# Tuning a nanobody against an Asp23/Gls24 family protein

The target was an Asp23/Gls24 family envelope stress response protein from Streptosporangiales.

Target sequence: MSELAHEIAEVVRRCPDVADLSGGPFGTVATYLPGERVSGVALREDEVEVSVVVQPGRPLPEIADEVRAAVAPLVGDRPVNVHIGGIR

Starting nanobody, numbered sequentially along the chain: EVQLAESGGGLVEPGGSLRLSCAASGRTSSISIMGWGRQAPGKQRELVATITSGGIAFYVDSVKGRFTISRDNAKNTVYLQMNSLKPEDTAVYYCNARTIISGVLRPKSWGQGTQVTVSS

Backbone model:
């Protein structure tokens, strides 16, 4: 679980036009581990939620599709929900 | 609902090649990711490769450099070119598709499978 949250964050950061992971407007998208917090990744039993801030340029649906595709192999059959919380 | 039909399996000698095809029908407009899994006797089904509608591919380490996934979006068809086949590749190969509903990538739908046998 803990290594998986970091692995997800790593692949998301490598996606083109992703500027940063973000906990969203209320900081609620996160995975809490002993002594640390992985912002922008909520790793749940029945779904995975990812929240990002993106750079301008490409259509947001294309960026979201790439993030979903990068995360999907890591999380089995769980639904993947991607939020774009802003543009930087 | 999406229906998946695999073809192209068979018996091949080690070092040989096969090309699998999988055609999707039904509600194909929501398909985001297509891919392949495989299941050897007595083992759990494992991921092999996936590809997005934009052509971004993922491969598991055991097949990188030997297998190539490709996709024809107009035909709703995904292909798996399998080269340098090894006996360890012997399995039933299953096509899969994932749809997006309301921005959420849904669990996989699976085909019925096609047998690939690599004789040692």
């Amino acid at each position: 679980m803990s290594e998986l949250a970091h692995e997800i964050a790593e692949v998301v950061r490598r996606c083109p036009d992703v500027a940063d992971l973000s906990g969203g407007p209320f900081g609620t998208v996160a995975t809490y581990l002993p002594g640390e917090r992985v912002s922008g990744v909520a790793l749940r039993e029945d779904e995975v939620e990812v929240s990002v801030v993106v750079q301008p340029g490409r259509p947001l649906p294309e960026i979201a599709d790439e993030v979903r595709a990068a995360v999907a192999p890591l999380v089995g059959d769980r639904p993947v929900n991607v939020h774009i919380g802003g543009i930087r | 609902e999406v229906q998946l039909a695999e073809s192209g399996g068979g018996l091949v000698e080690p070092g040989g090649s096969l090309r699998l095809s999988c055609a999707a029908s039904g509600r194909t407009s929501s398909i985001s990711i297509m891919g392949w899994g495989r299941q050897a006797p007595g083992k759990q089904r494992e991921l092999v490769a996936t590809i997005t509608s934009g052509g971004i591919a993922f491969y598991v380490d055991s097949v990188k450099g030997r297998f190539t996934i490709s996709r024809d979006n107009a035909k709703n068809t995904v292909y798996l070119q399998m080269n340098s086949l090894k006996p360890e590749d012997t399995a039933v190969y299953y096509c899969n598709a994932r749809t997006i509903i309301s921005g959420v990538l849904r669990p996989k739908s699976w085909g019925q499978g096609t047998q690939v046998t690599v004789s040692s």

Every structure and binding effect described here came from computation, and none was measured.

## Step 1: I56Y, I100T, G103T and R106Y

Together, I56Y in CDR2 and I100T, G103T and R106Y in CDR3 were predicted to boost binding greatly, making this variant the reference.

Like the glycine before it, T103 hydrogen-bonded through its backbone to target R68, but it added a hydrogen bond to N81 and a backbone pairing with V82. The larger Y56 reached target P16 as well as E66, Y106 settled against P79, and T100 stayed on R68. Binder T52 lost its packing on target A69, and binder R98 its bonds to the G76 and R78 backbone. Better strand pairing and aromatic rings against prolines plausibly outweighed those losses, though no substitution could be credited alone.

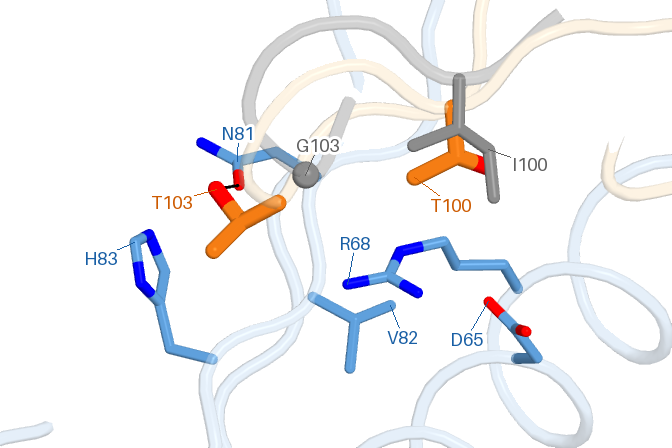
G103T and I100T near target R68, N81 and V82, with old side chains gray, new ones orange and target residues blue. Here and below, any dashes link polar atoms that lie close in one sampled model; a bond that most other predictions lack is treated as absent in the text.

## Step 2: S32G and I33T

This CDR1 pair was expected to hurt badly and was dropped. In the reference, I33 rested on A69 of the target helix, while S32 only grazed D65. The variant had no reliable binding pose, perhaps because threonine covered the alanine poorly or glycine loosened the loop.

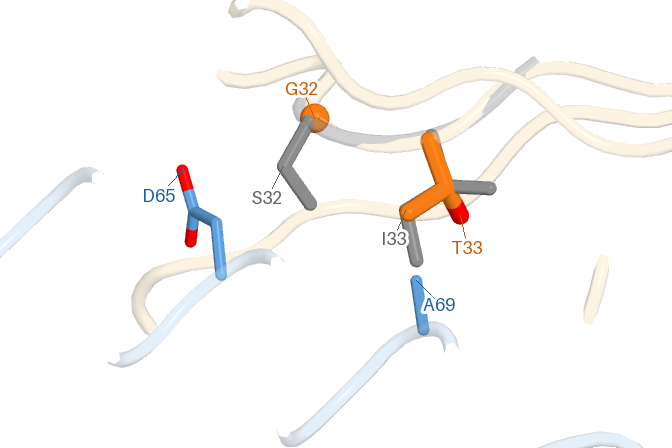
I33T and S32G, overlaid on the reference pose, near target D65 and A69.

## Step 3: T100Q, T103V, V104M and Y106L

A large predicted loss followed these CDR3 substitutions, and none was kept. The original residues had met target R68, P79, N81 and V82, but the variant could not be placed with confidence. Valine has threonine's shape without its hydroxyl, so losing the bond to N81 was one possible cause among several.

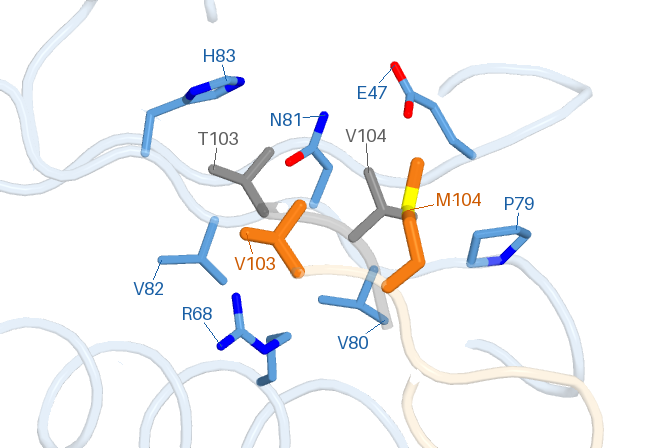
T103V and V104M beside target R68 and the stretch from P79 to H83.

## Step 4: T52L and F58L

Putting leucine at both CDR2 positions was predicted to diminish binding, so the reference stood. L52 packed against target E66, where threonine had only brushed D65 and A69. However, L58 had no stable contact to replace phenylalanine's packing on A69 and A70. Binder L47 also left target P73, and binder Y56 left P16. A broad ring may suit this alanine-rich surface better than leucine.

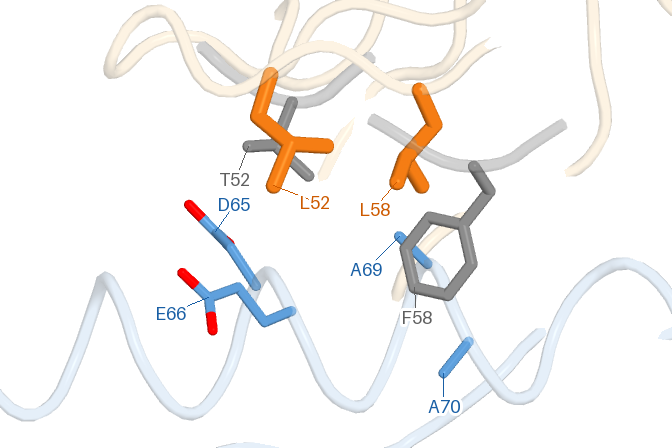
T52L and F58L beside target D65, E66, A69 and A70.

## Step 5: S53D, Y56W, L105I and Y106W

These changes across CDR2 and CDR3 were predicted to destabilize the complex severely and were discarded. No dependable pose emerged. The tryptophans may have been too bulky for the tyrosines' sites at target P16 and P79. Alternatively, isoleucine may have disturbed L105's backbone pairing with target V80, or D53 may have repelled target D65.

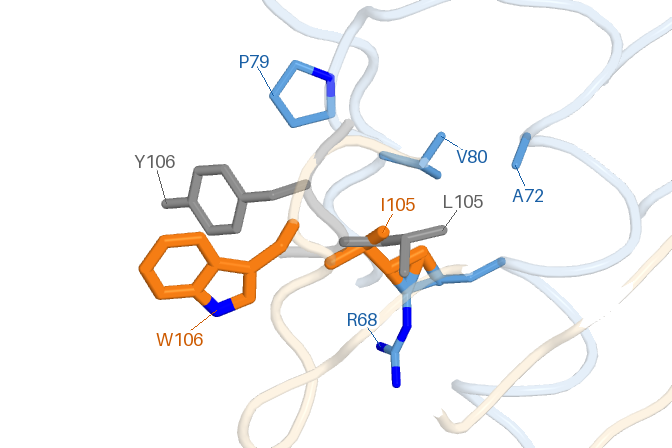
L105I and Y106W near target R68, A72, P79 and V80.

## Step 6: I33W, F58V, T103D and K108N

Spanning all three CDRs, this set was predicted to be very harmful and was not retained. It altered both I33 and F58, which had covered target A69, along with the hydrogen-bonding T103. K108 had scarcely reached target G76. Without a credible pose, the damage could not be traced to one position.

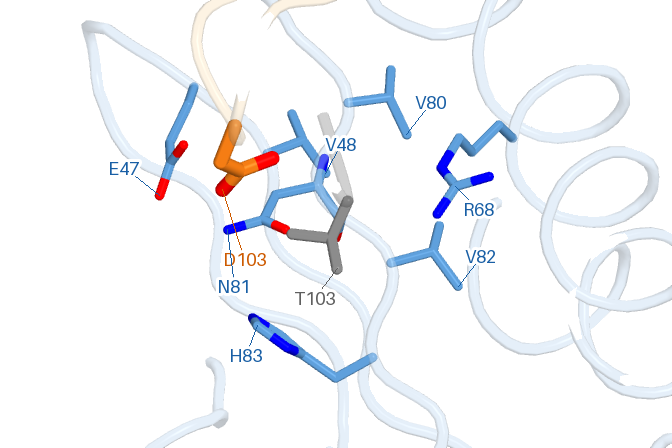
T103D, overlaid on the reference pose, near target E47, R68, N81 and V82.

## Step 7: T103D

On its own, T103D was predicted to diminish binding sharply, leaving the reference unchanged. Threonine had bonded to target R68, N81 and V82, whereas the aspartate variant had no trustworthy pose. Despite the nearby arginine, this site apparently disfavored a negative charge, perhaps because a carboxylate is costly to strip of water and cannot donate a hydrogen bond.

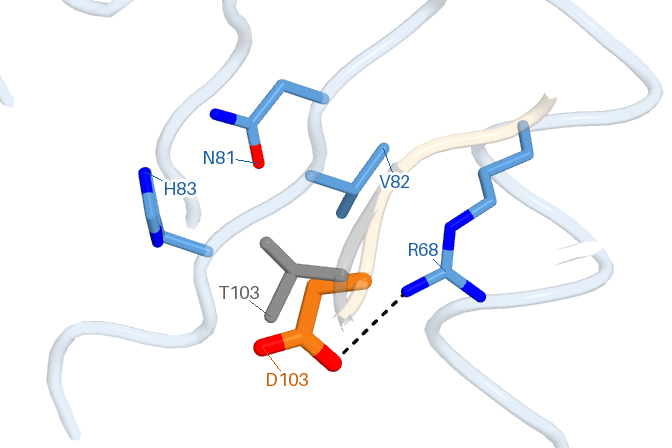
T103D beside target R68, N81, V82 and H83.

## Step 8: S32Y and L105D

Pairing S32Y in CDR1 with L105D in CDR3 gave a steep predicted loss, and both were set aside. L105 had lain against target R68 while pairing with the V80 backbone. Aspartate would put charge where that hydrophobic side chain had fitted, and tyrosine might crowd target D65. Either could explain why the pose became uncertain.

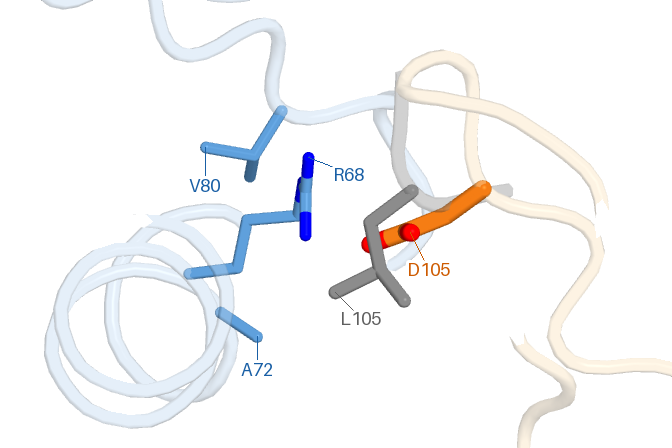
L105D near target R68, A72 and V80.

## Step 9: S53H, F58Y, L105Y and Y106H

These CDR2 and CDR3 substitutions were expected to hurt considerably and went no further. No convincing pose remained. The change at binder position 105 may have forced too large a ring against target R68, while F58Y added a hydroxyl near A69 and A70. The histidines further clouded the cause.

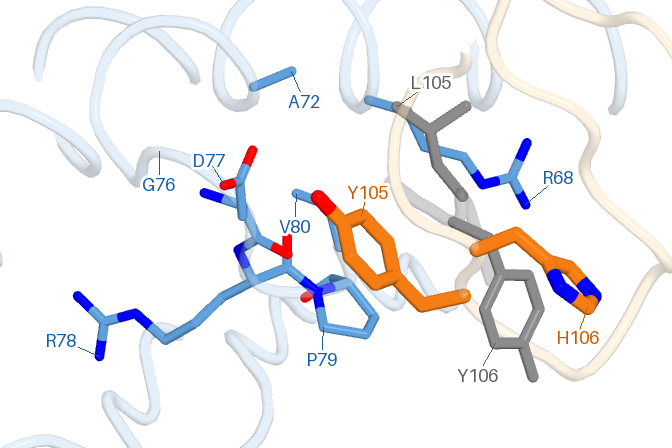
L105Y and Y106H, overlaid on the reference pose, near target R68, P79 and V80.

## Step 10: I33V, Y56T, T103D and V104G

The combination was predicted to destabilize the complex greatly and was rejected. Smaller side chains replaced those touching target A69, P16, E66 and N81, and the binder's placement became unreliable. Since T103D alone had done similar damage, little could be learned about the other substitutions.

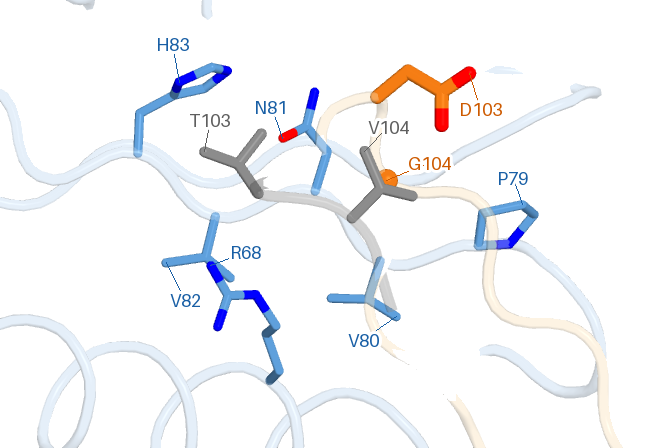
T103D and V104G, overlaid on the reference pose, near target R68, P79, N81 and V82.

## Step 11: R98V

Replacing this CDR3 arginine was predicted to be highly harmful, so R98 stayed. It had made only glancing contact with target A72, G76 and R78, yet the valine variant had no reliable pose. Those contacts did not explain so large an effect; the arginine may have supported the loop's shape.

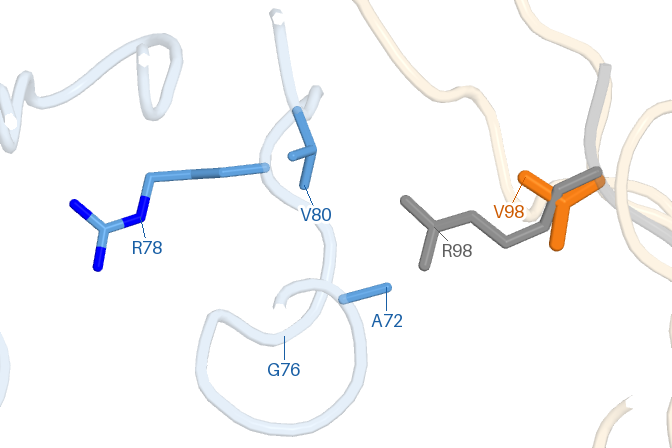
R98V, overlaid on the reference pose, near target A72, G76 and R78.

## Step 12: I33Y

A major predicted loss came from I33Y in CDR1, which was not adopted. Isoleucine had packed on target A69, and with tyrosine the complex could not be modelled confidently. The space against the helix probably favored a compact hydrophobic side chain over a long ring.

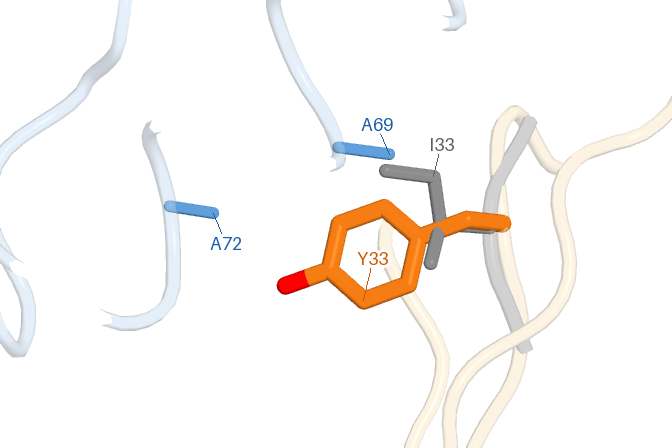
I33Y, overlaid on the reference pose, near target A69 and A72.

## Step 13: S53K and S102E

S53K in CDR2 and S102E in CDR3 were together predicted to stabilize the complex, and the variant became the reference. The serines had skimmed target D65 and R68, and neither replacement made a lasting contact. Elsewhere, binder R98 regained its bond to the target's R78 backbone, and binder K108 formed a backbone hydrogen bond and salt bridge with D77. The benefit may have been indirect, through loop positioning or longer-range charge attraction.

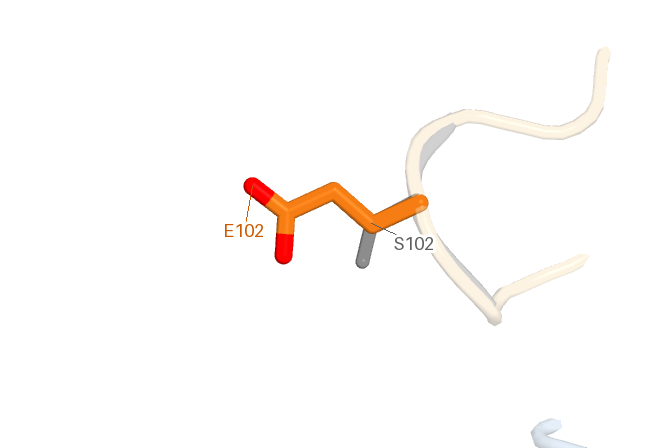
S102E, with no target residue close enough to be drawn.

## Step 14: T103N

Asparagine at this CDR3 position was expected to hurt, and threonine was retained. N103 preserved the backbone bonds to target R68 and V82 but lost the hydrogen bond to N81. Binder R98 and K108 also lost hydrogen bonds to target R78 and D77. The neutral amide was less disruptive than aspartate had been, but threonine's short hydroxyl side chain seemed the better fit.

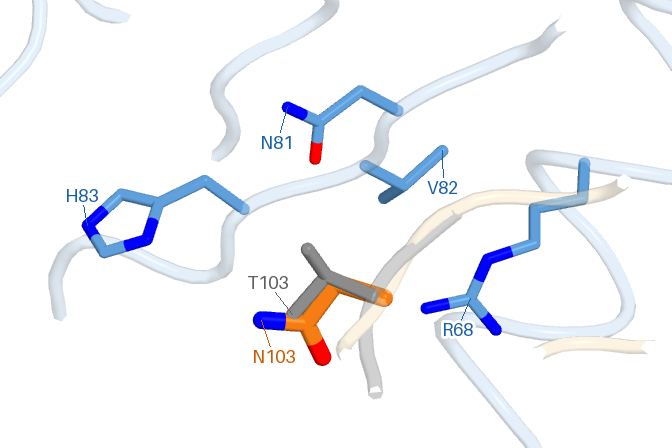
T103N beside target R68, N81, V82 and H83.

## Step 15: P107I

P107I in CDR3 was predicted to boost binding and was carried into a new reference. Isoleucine packed on target D77, as proline had. Elsewhere, binder I33 gained packing on target R68, framework L47 reached A72, and binder T50 hydrogen-bonded to the A69 backbone. The bonds from binder R98 and K108 to target R78 and D77 disappeared. Removing proline's constraint may have let the nanobody sit closer against the helix.

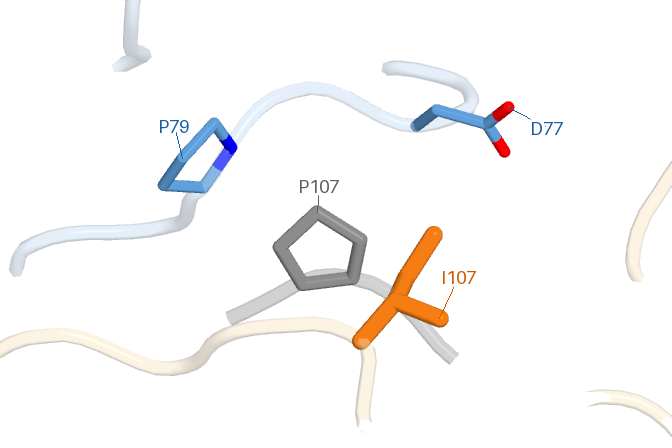
P107I beside target D77 and P79.

## Step 16: Y56F and L105I

Y56F in CDR2 with L105I in CDR3 was predicted to diminish binding substantially, and neither was kept. F56 still packed on target P16 and E66, while I105 preserved the packing on R68 and V80 and the backbone pairing. The contacts therefore did not explain the loss, though the missing hydroxyl or altered branching might have mattered.

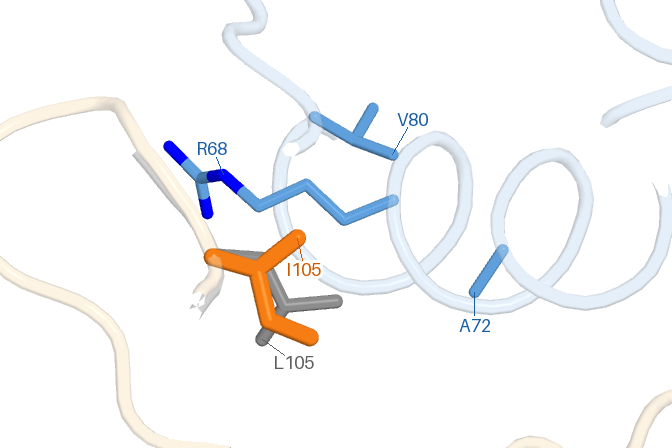
L105I beside target R68, A72 and V80.

## Step 17: Y56I, T99I, T103G and I107P

These substitutions in CDR2 and CDR3 produced a large predicted loss, and the reference held. Apart from T99I, at a position with no stable target contact, all restored starting residues. They removed the ring on target P16, the hydroxyl near N81 and the isoleucine on D77, and no secure pose remained. This fitted the earlier gains, although T99I could also have contributed.

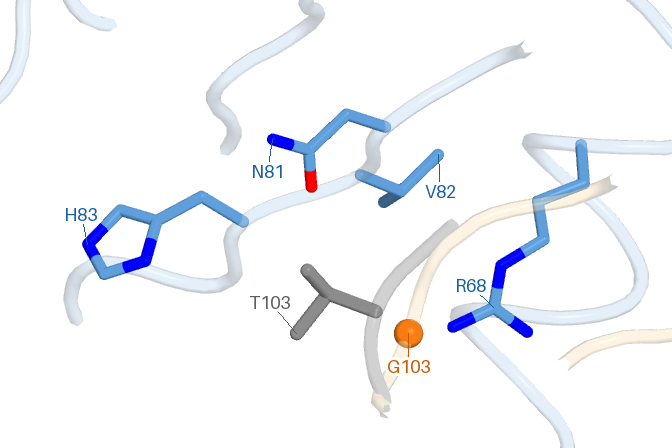
T103G beside target R68, N81, V82 and H83.

## What the predictions favor

The best design came from step 15 and carried S53K, I56Y, I100T, S102E, G103T, R106Y and P107I. It was predicted to bind far better than the start, with a confidently modelled interface.

Final sequence: EVQLAESGGGLVEPGGSLRLSCAASGRTSSISIMGWGRQAPGKQRELVATITKGGYAFYVDSVKGRFTISRDNAKNTVYLQMNSLKPEDTAVYYCNARTTIETVLYIKSWGQGTQVTVSS

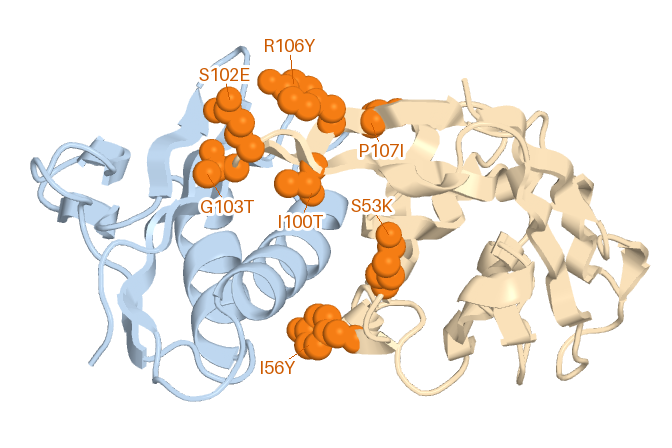
The final complex, with the target pale blue, the binder pale orange and side chains that differ from the start as orange spheres.

The predictions favored CDR3 pairing with the target's V80–H83 strand through the backbones of binder positions 103 and 105. Position 103 did best with threonine, small, neutral and able to bond to target N81. Leucine at 105 covered target R68 and V80, although its replacements were never tested alone. Around them, binder V104 and Y106 packed on target P79, T100 bonded to D65, and isoleucine outperformed proline at 107.

Along the target's D65–P73 helix, the favored binder offered compact hydrophobic side chains at 33 and 47, threonines at 50 and 52, and aromatic rings at 56 and 58. Its Y56 also reached target P16, and F58 reached V11.

The clearest substitutions to avoid were T103D, I33Y and R98V, followed by T103N, each predicted to be harmful on its own. Preserving every polar contact seemed less important: the last predicted gain gave up a salt bridge while adding contact along the helix.